# Editing a minibinder against a NIPSNAP domain-containing protein

The target is a NIPSNAP domain-containing protein from Alphaproteobacteria.

Target sequence: MNLYHCQIDLQHEAKALAFASAVEQWMEYLKSRGAITGWRLLRRKLNLANDTCKDFLLEIEFENMTQLDQAFRILGEHDEEVARLYANVNVLIARSDFGLYRPFPDPERAERMALI

Starting binder: HETLEELIERFDRVMAKQARLFFVGGPEAAARLGVSGTPEDMLEAFRKLYPEAEEIREEIRAAIAAQQ

The predicted pose of the binder on its target:
């Protein structure tokens, strides 16, 4: 299991439910294409977070790095639907901070070779 | 004359740029890559990175083959 972990603050004028809907459409498209295995969108509980935490957390799961590369190939396609789904999410974002994580310990070398 | 390890590190750096633009980017992420924050420009920037990653991938394959 590999995890894309992204903290997000929205644009000042952005509506949270519109963001959630846009994220769902984008993530479900990627899942239908076999590019991700799962995702979750979480909203920060104001009283239970450090000052540096952003308002939303998007977590996206991949089986392996080959699946992530497939997702990158989908975005690289000249496809109007992909461009619209991407834009609908990204127009609402002011700031984001991400990391890509893997289980530890694991055979990272073998997973990386699968991308090649 | 990069080593296999150096090629993998360079590939990882391109992958990190792609990941920054792919799922959730926003204007701040675009600015770190020197592009405007419009979704159209971010997508174009991502599409330019894809051939770069593919070239490094081919170099890695060649390096592995040379070691066998």
């Amino acid at each position: 299991m590999n995890l894309y972990h992204c903290q997000i603050d929205l644009q000042h004028e952005a509506k949270a439910l519109a963001f959630a809907s846009a994220v769902e459409q984008w993530m479900e498209y990627l899942k239908s294409r076999g590019a991700i295995t799962g995702w979750r969108l979480l909203r920060r509980k104001l009283n239970l977070a450090n000052d540096t935490c952003k308002d939303f957390l998007l977590e996206i799961e991949f089986e392996n790095m080959t699946q992530l590369d497939q997702a990158f190939r989908i975005l690289g396609e000249h496809d109007e639907e992909v461009a619209r789904l991407y834009a609908n999410v990204n127009v609402l974002i002011a700031r984001s901070d991400f990391g890509l994580y893997r289980p530890f310990p694991d055979p990272e070398r073998a997973e990386r070779m699968a991308l090649i | 004359h990069e080593t296999l390890e150096e090629l993998i590190e360079r590939f990882d750096r391109v992958m990190a740029k792609q990941a920054r633009l792919f799922f959730v980017g926003g204007p701040e992420a675009a600015a770190r890559l020197g592009v405007s924050g419009t979704p159209e420009d971010m997508l174009e920037a991502f599409r330019k990175l894809y051939p770069e990653a593919e070239e490094i991938r081919e170099e890695i394959r060649a390096a592995i083959a040379a070691q066998q």

Nothing here is measured in a laboratory: every structure and outcome is a computed prediction.

## Trial 1: F11V and M15I

Is the variant with F11V and M15I predicted to be the better binder? No, it is predicted to be comparable, and the starting design remains the running best. Both edits put branched nonpolar side chains in the binder's first helix. Neither design is placed reliably on the target, so contacts cannot explain the result.

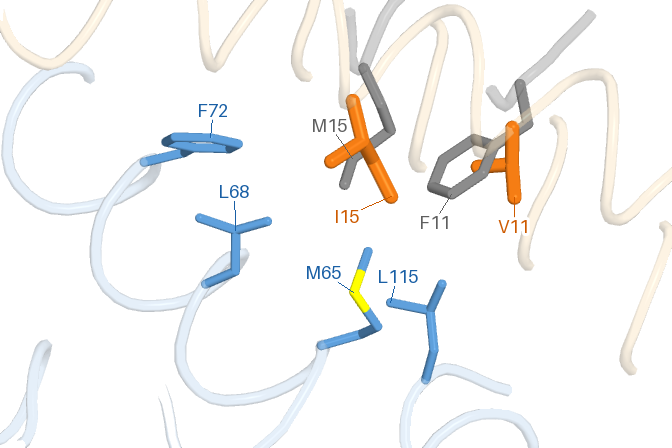
F11V and M15I with target M65, L68, F72 and L115, showing old side chains in gray, new ones in orange and target residues in blue. Only one of the repeated predictions is pictured each time, with dashes for its possible hydrogen bonds; the text counts only contacts that most of the models share.

## Trial 2: G26L

Does G26L make the association less stable? Yes, it is predicted to become less stable, and the edit is dropped. Leucine may restrict a binder loop that needs glycine's flexibility, but neither design has a trustworthy pose to confirm this.

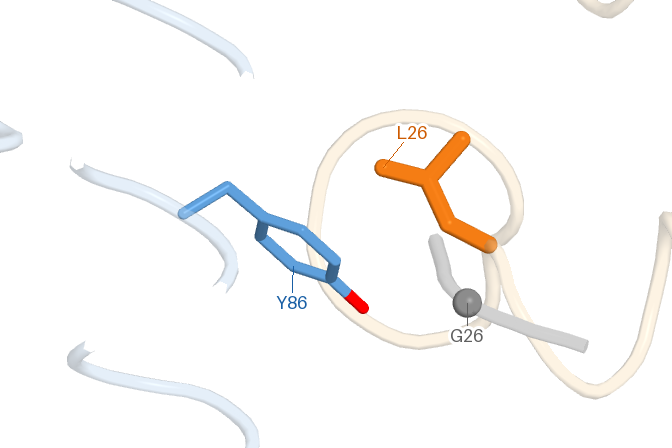
G26L with target Y86, the old binder overlaid on the new pose.

## Trial 3: R61K

After R61K, does the binder attach better? No, it is expected to attach about as before, so R61 stays. The lysine, in the third helix, rests against target I116 and hydrogen-bonds to its backbone. The arginine's contacts are uncertain, but the shared positive charge may explain the similar result.

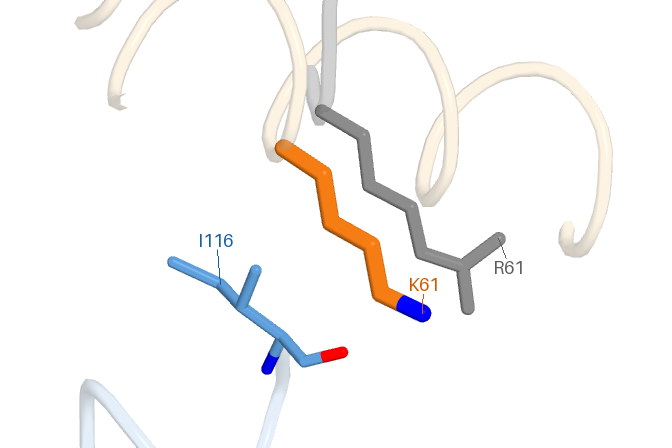
R61K with target I116.

## Trial 4: Q18M and G25P

Is it true that Q18M and G25P would impair recognition of the target? No, predicted recognition improves, and this becomes the running best. The previously uncertain pose is now defined. Binder M18, in the first helix, lies against target F72, while P25, in the loop, meets target Y86 and N90 and makes a backbone hydrogen bond to S96. A nonpolar partner for the aromatic ring and a stiffer loop could each help.

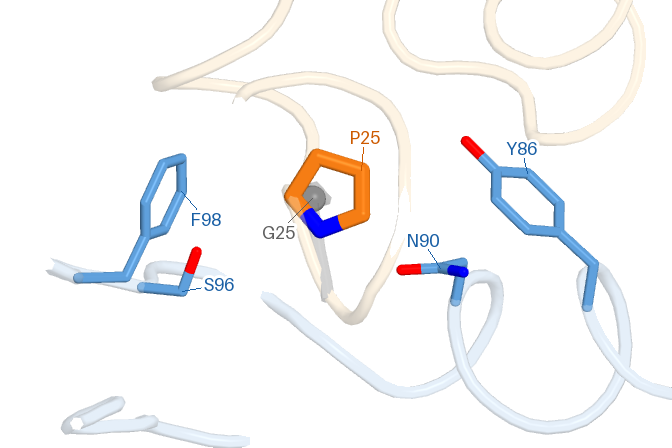
G25P with target Y86, N90, S96 and F98.

## Trial 5: L43R

Would L43R make the binder better? Probably not; it looks worse in the prediction and is dropped. This third-helix arginine keeps leucine's contacts with target L75, A83 and Y86 and adds a hydrogen bond to the E77 backbone. However, binder R47 loses its bond to the target L75 backbone. A charge probably suits this largely nonpolar patch poorly.

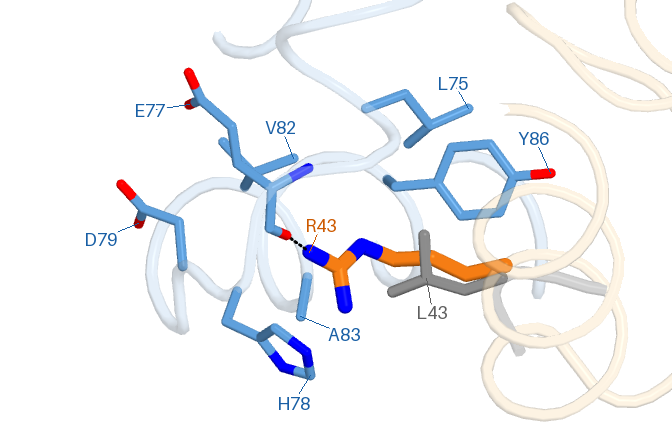
L43R with target L75, E77, A83, Y86 and their neighbors.

## Trial 6: T3S, I8P, R20M and P25G

With T3S, I8P, R20M and P25G, is binding tighter or looser than in the running best? Neither; predicted binding is similar, and none is kept. Binder position 3 stays off the target, P8 only grazes target R112, and M20 meets target F98 as arginine does. Binder G25 keeps the bond to target S96 but gives up Y86 and N90. Binder F23 also loses target I36, and binder V24 its S96 bond. Proline at 25 seems dispensable here, unless the other edits compensate.

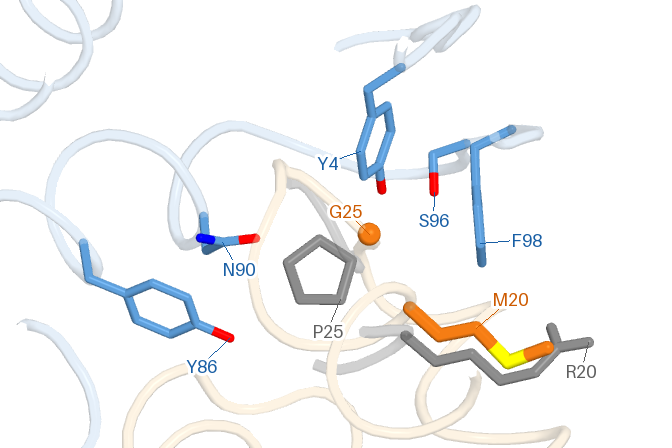
P25G and R20M with target Y4, Y86, N90, S96 and F98.

## Trial 7: R20A

Is the R20A variant predicted to be the better binder? No, it is predicted to be comparable, so R20 stays. Alanine still reaches target F98 from the first helix, although binder R32 loses its salt bridge to target D97. Neither the long side chain nor that bridge appears essential in this design.

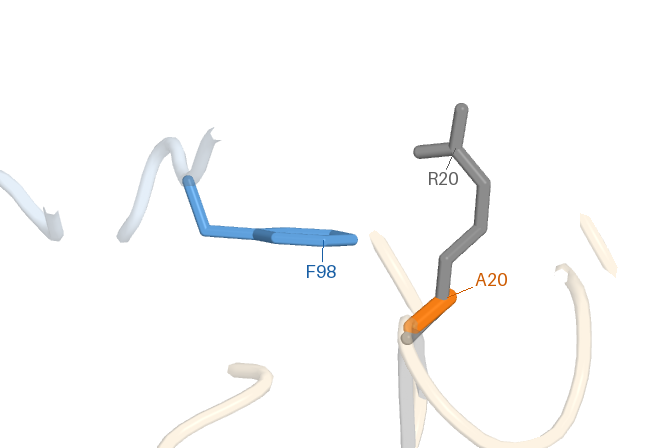
R20A with target F98.

## Trial 8: A19S

Does A19S destabilize the association? No, computed stability is about the same, and A19 stays. This first-helix alanine only brushes target Y4, F72 and F98, and serine brushes the last two. With such light contact, an added hydroxyl apparently matters little.

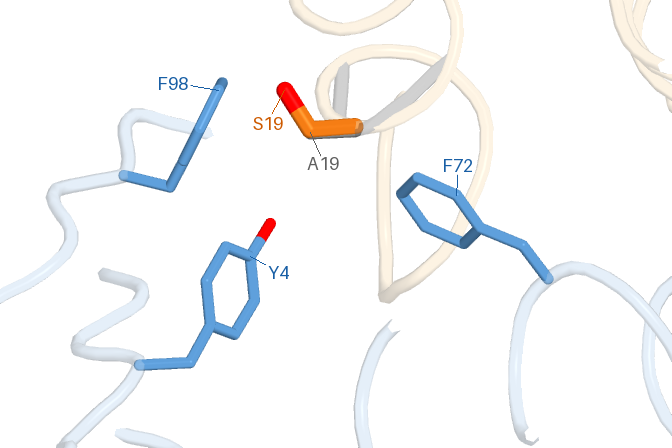
A19S with target Y4, F72 and F98.

## Trial 9: A16Y, M18L, V24P and M42Y

Does the binder attach better after A16Y, M18L, V24P and M42Y? Yes, it is predicted to attach better, and all four enter the running best. In the first helix, Y16 gains a contact with target F98, plausibly a favorable aromatic pairing, and L18 keeps target F72. Loop position 24 moves from target C6, I8, L58 and I93 to Y86, V89 and N90, retaining its backbone bond to S96. In the third helix, Y42 keeps target Y86 and N90.

Elsewhere, binder R20 gains hydrogen bonds to target S96 and binder F22 reaches target Y4, while binder F23 loses target W26, L30 and I36. No single edit can take the credit.

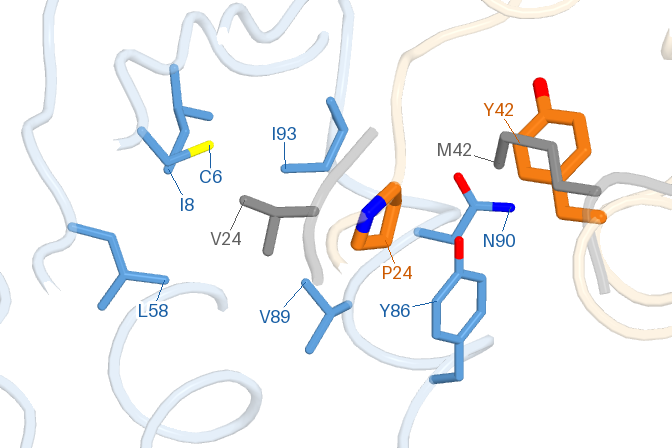
V24P and M42Y with target C6, I8, L58, Y86, V89, N90 and I93.

## Trial 10: R47L

Would R47L improve the binder? Probably not; the prediction is far worse, and R47 stays. Both residues lie against target G76 and H78 from the third helix, so these contacts do not explain the drop. Arginine may suit this spot because it can donate hydrogen bonds to backbone carbonyls, which leucine's side chain cannot.

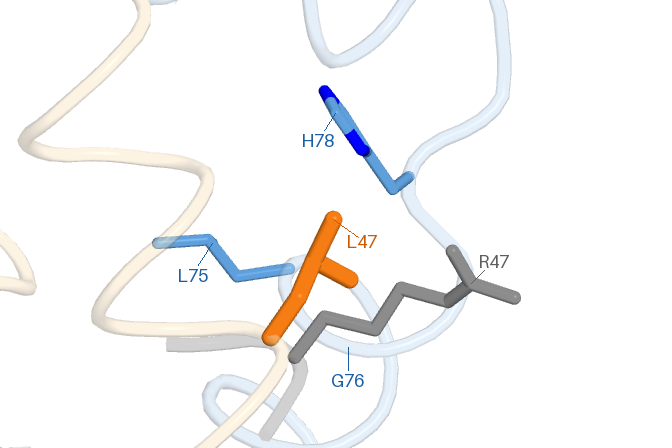
R47L with target L75, G76 and H78.

## Trial 11: L18K, F23Y, G26K and F46M

Do L18K, F23Y, G26K and F46M tighten or loosen binding? Predicted binding is far looser, and all are discarded. In the running best, binder L18 and F46 share target F72, binder F23 nestles among target Y4, C6, I8, L58, V89 and I93, and binder G26 skims target I93 and A94. The variant has no reliable pose. Adding charge or a hydroxyl to nonpolar contacts may be responsible, but the edits cannot be separated.

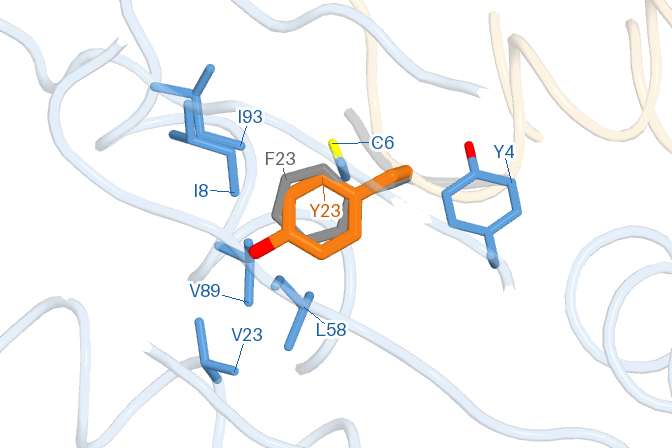
F23Y with target Y4, C6, I8, V23, L58, V89 and I93.

## Trial 12: L21V, F22M, P25H and P39W

L21V, F22M, P25H and P39W would impair recognition: true? True, predicted recognition is severely impaired, and none is kept. Beforehand, binder F22 sits among target Y4, L30, F62, A71, F72 and L75, and binder P39 touches target A87 and N90. The backbones of binder L21 and P25 bond to target Y86 and S96, respectively. Afterward, the binder's placement is uncertain. Losing the ring at 22 or crowding position 39 are possible causes.

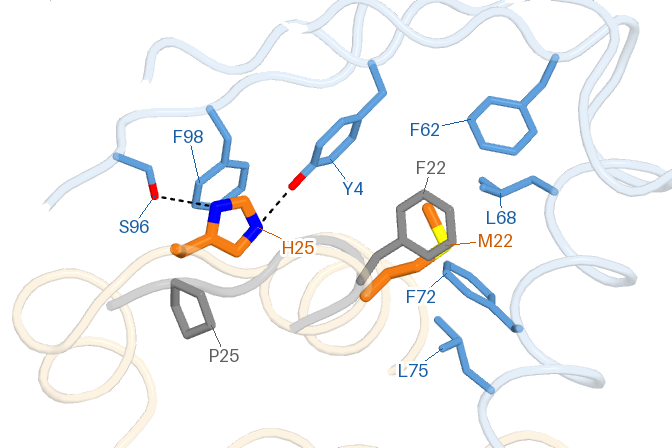
F22M and P25H with target Y4, F62, L68, F72, L75, S96 and F98.

## Trial 13: Y42Q

Is the Y42Q variant predicted to bind better? Yes, it is predicted to be better and becomes the running best. This third-helix position trades packing against target Y86 and N90 for a hydrogen bond to N90. Binder F23 gains target V23 and W26, and binder R20 gains target D97, while binder F22 loses target L75. The slimmer amide probably complements the target's asparagine and may let the loop settle closer.

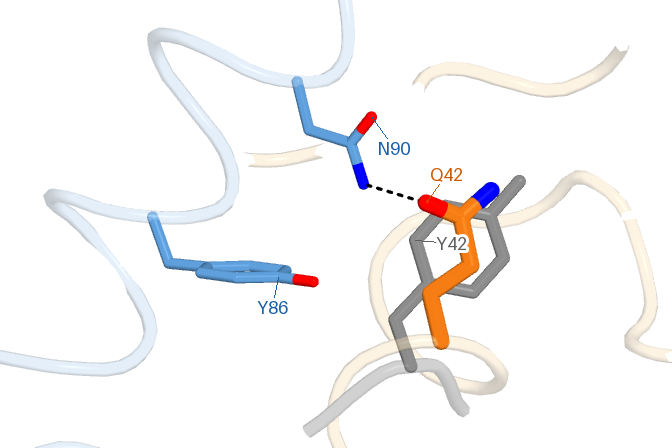
Y42Q with target Y86 and N90.

## Trial 14: E28L and L43K

Do E28L and L43K make the association less stable? Yes, the modelled association is much less stable, and both are dropped. Second-helix E28 bonds backbone to backbone with target A94 and touches R95, whereas leucine makes no lasting contact. Binder K43 keeps target A83 and bonds to the E77 backbone, but loses L75 and Y86. New contacts elsewhere, including target R112 and L115, evidently do not compensate. The result echoes L43R, although E28L may share the blame.

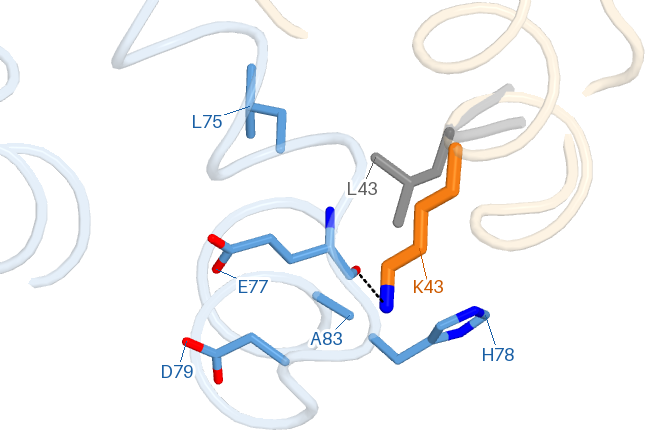
L43K with target L75, E77, H78, D79 and A83, the old binder overlaid on the new pose.

## Trial 15: R32L

Does the binder attach better with R32L? No, it is expected to attach less well, so R32 stays. This second-helix arginine bonds to the target S96 backbone and forms a salt bridge with D97, while leucine holds no steady contact. Hydrogen bonds from binder R20 to target S96 and binder E28 to target A94 also disappear. Since trial 7 loses the bridge harmlessly, the wider hydrogen-bond network may matter more.

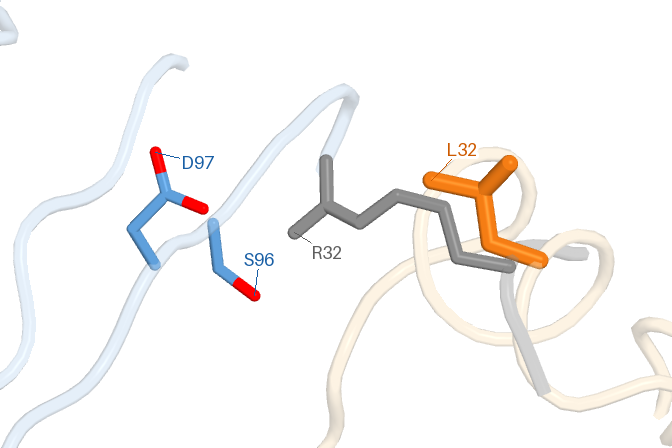
R32L with target S96 and D97.

## Trial 16: F11S, R20M, P25T and P39L

Is it true that F11S, R20M, P25T and P39L would impair recognition? Yes, predicted recognition suffers greatly, and none is kept. Binder S11 loses target L115, and binder M20 keeps target F98 but loses S96 and D97. Binder T25 adds a backbone bond to target N90, while binder L39 loses target V91. Binder F22 also shifts away from target Y4 and F62. Both polar and nonpolar losses could contribute.

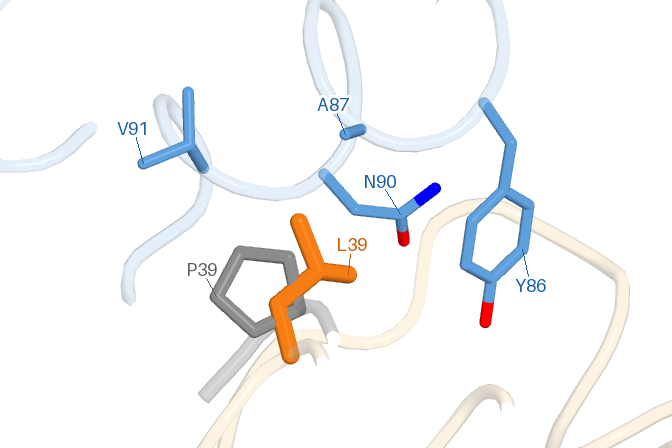
P39L with target Y86, A87, N90 and V91.

## Trial 17: F11M, P24T, P27N and F46V

Would F11M, P24T, P27N and F46V make a better binder? Probably not; the prediction looks worse, and the running best stands. Binder M11 loses target L115, and the smaller V46 keeps target L75 but loses F72 and G76. Replacing the prolines exchanges packing on target Y86, V89, N90 and A94 for hydrogen bonds to N90 and I93. Those bonds apparently fail to repay the lost packing, though no edit is isolated.

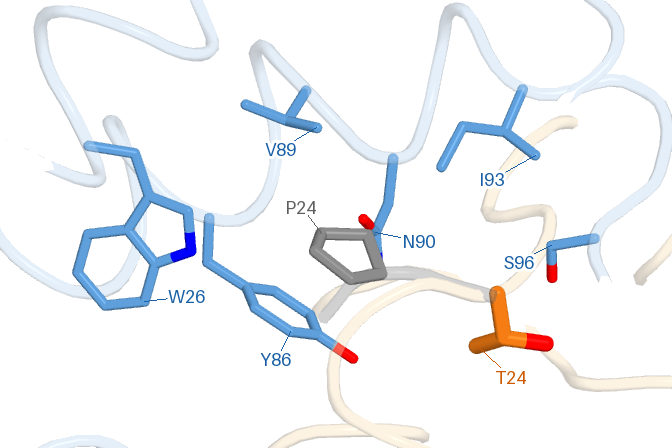
P24T with target W26, Y86, V89, N90, I93 and S96.

## Trial 18: F22M and P24M

With F22M and P24M, does the binder hold more tightly or more loosely than the running best? It is predicted to hold far more loosely, and both are dropped. Binder M22 trades target Y4, L30 and F62 for W26 and L75. Binder M24 moves onto target I8, L58 and I93, while binder F23 loses target C6 and I8. The flexible methionines may disturb how F23 is seated, but their separate effects are unknown.

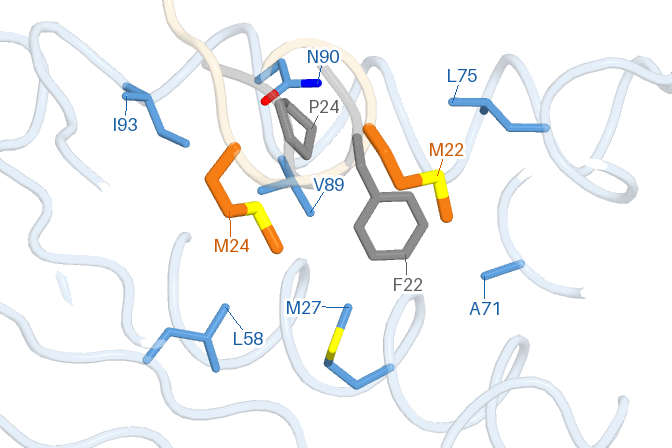
F22M and P24M with target M27, L58, A71, L75, V89, N90 and I93.

## The overall best

The design from trial 13 is the overall best and is predicted to bind far better than the start. Its net edits are A16Y, Q18L, V24P, G25P and M42Q.

Final binder: HETLEELIERFDRVMYKLARLFFPPGPEAAARLGVSGTPEDQLEAFRKLYPEAEEIREEIRAAIAAQQ

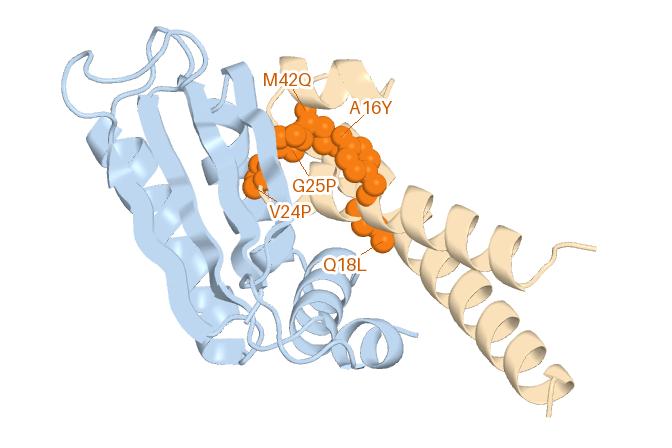
The final complex, with the target in pale blue, the binder in pale orange and side chains that differ from the start as orange spheres.

## What this target wants from a binder

The predictions favor a nonpolar center. Binder F22 and F23 fill a hydrophobic site between the target's strands and helices, while binder L18, L43 and F46 cover the patch around target F72, L75 and Y86. Prolines at binder 24 and 25 and tyrosine at 16 accompany improvements. Except for L43, the evidence for these residues comes from grouped edits.

Around that center, the predictions favor specific polar side chains. Binder Q42 hydrogen-bonds to target N90, binder R32 engages target S96 and D97, and binder R47 bonds to the backbones of target L75, E77 and D79 in the final model. Binder positions 19, 20 and 61 tolerate the single edits tried in earlier designs.

The predictions argue against leucine at binder 26, 32 or 47 and a positive charge at 43. Less certainly, they also argue against replacing the phenylalanines at 22, 23 and 46.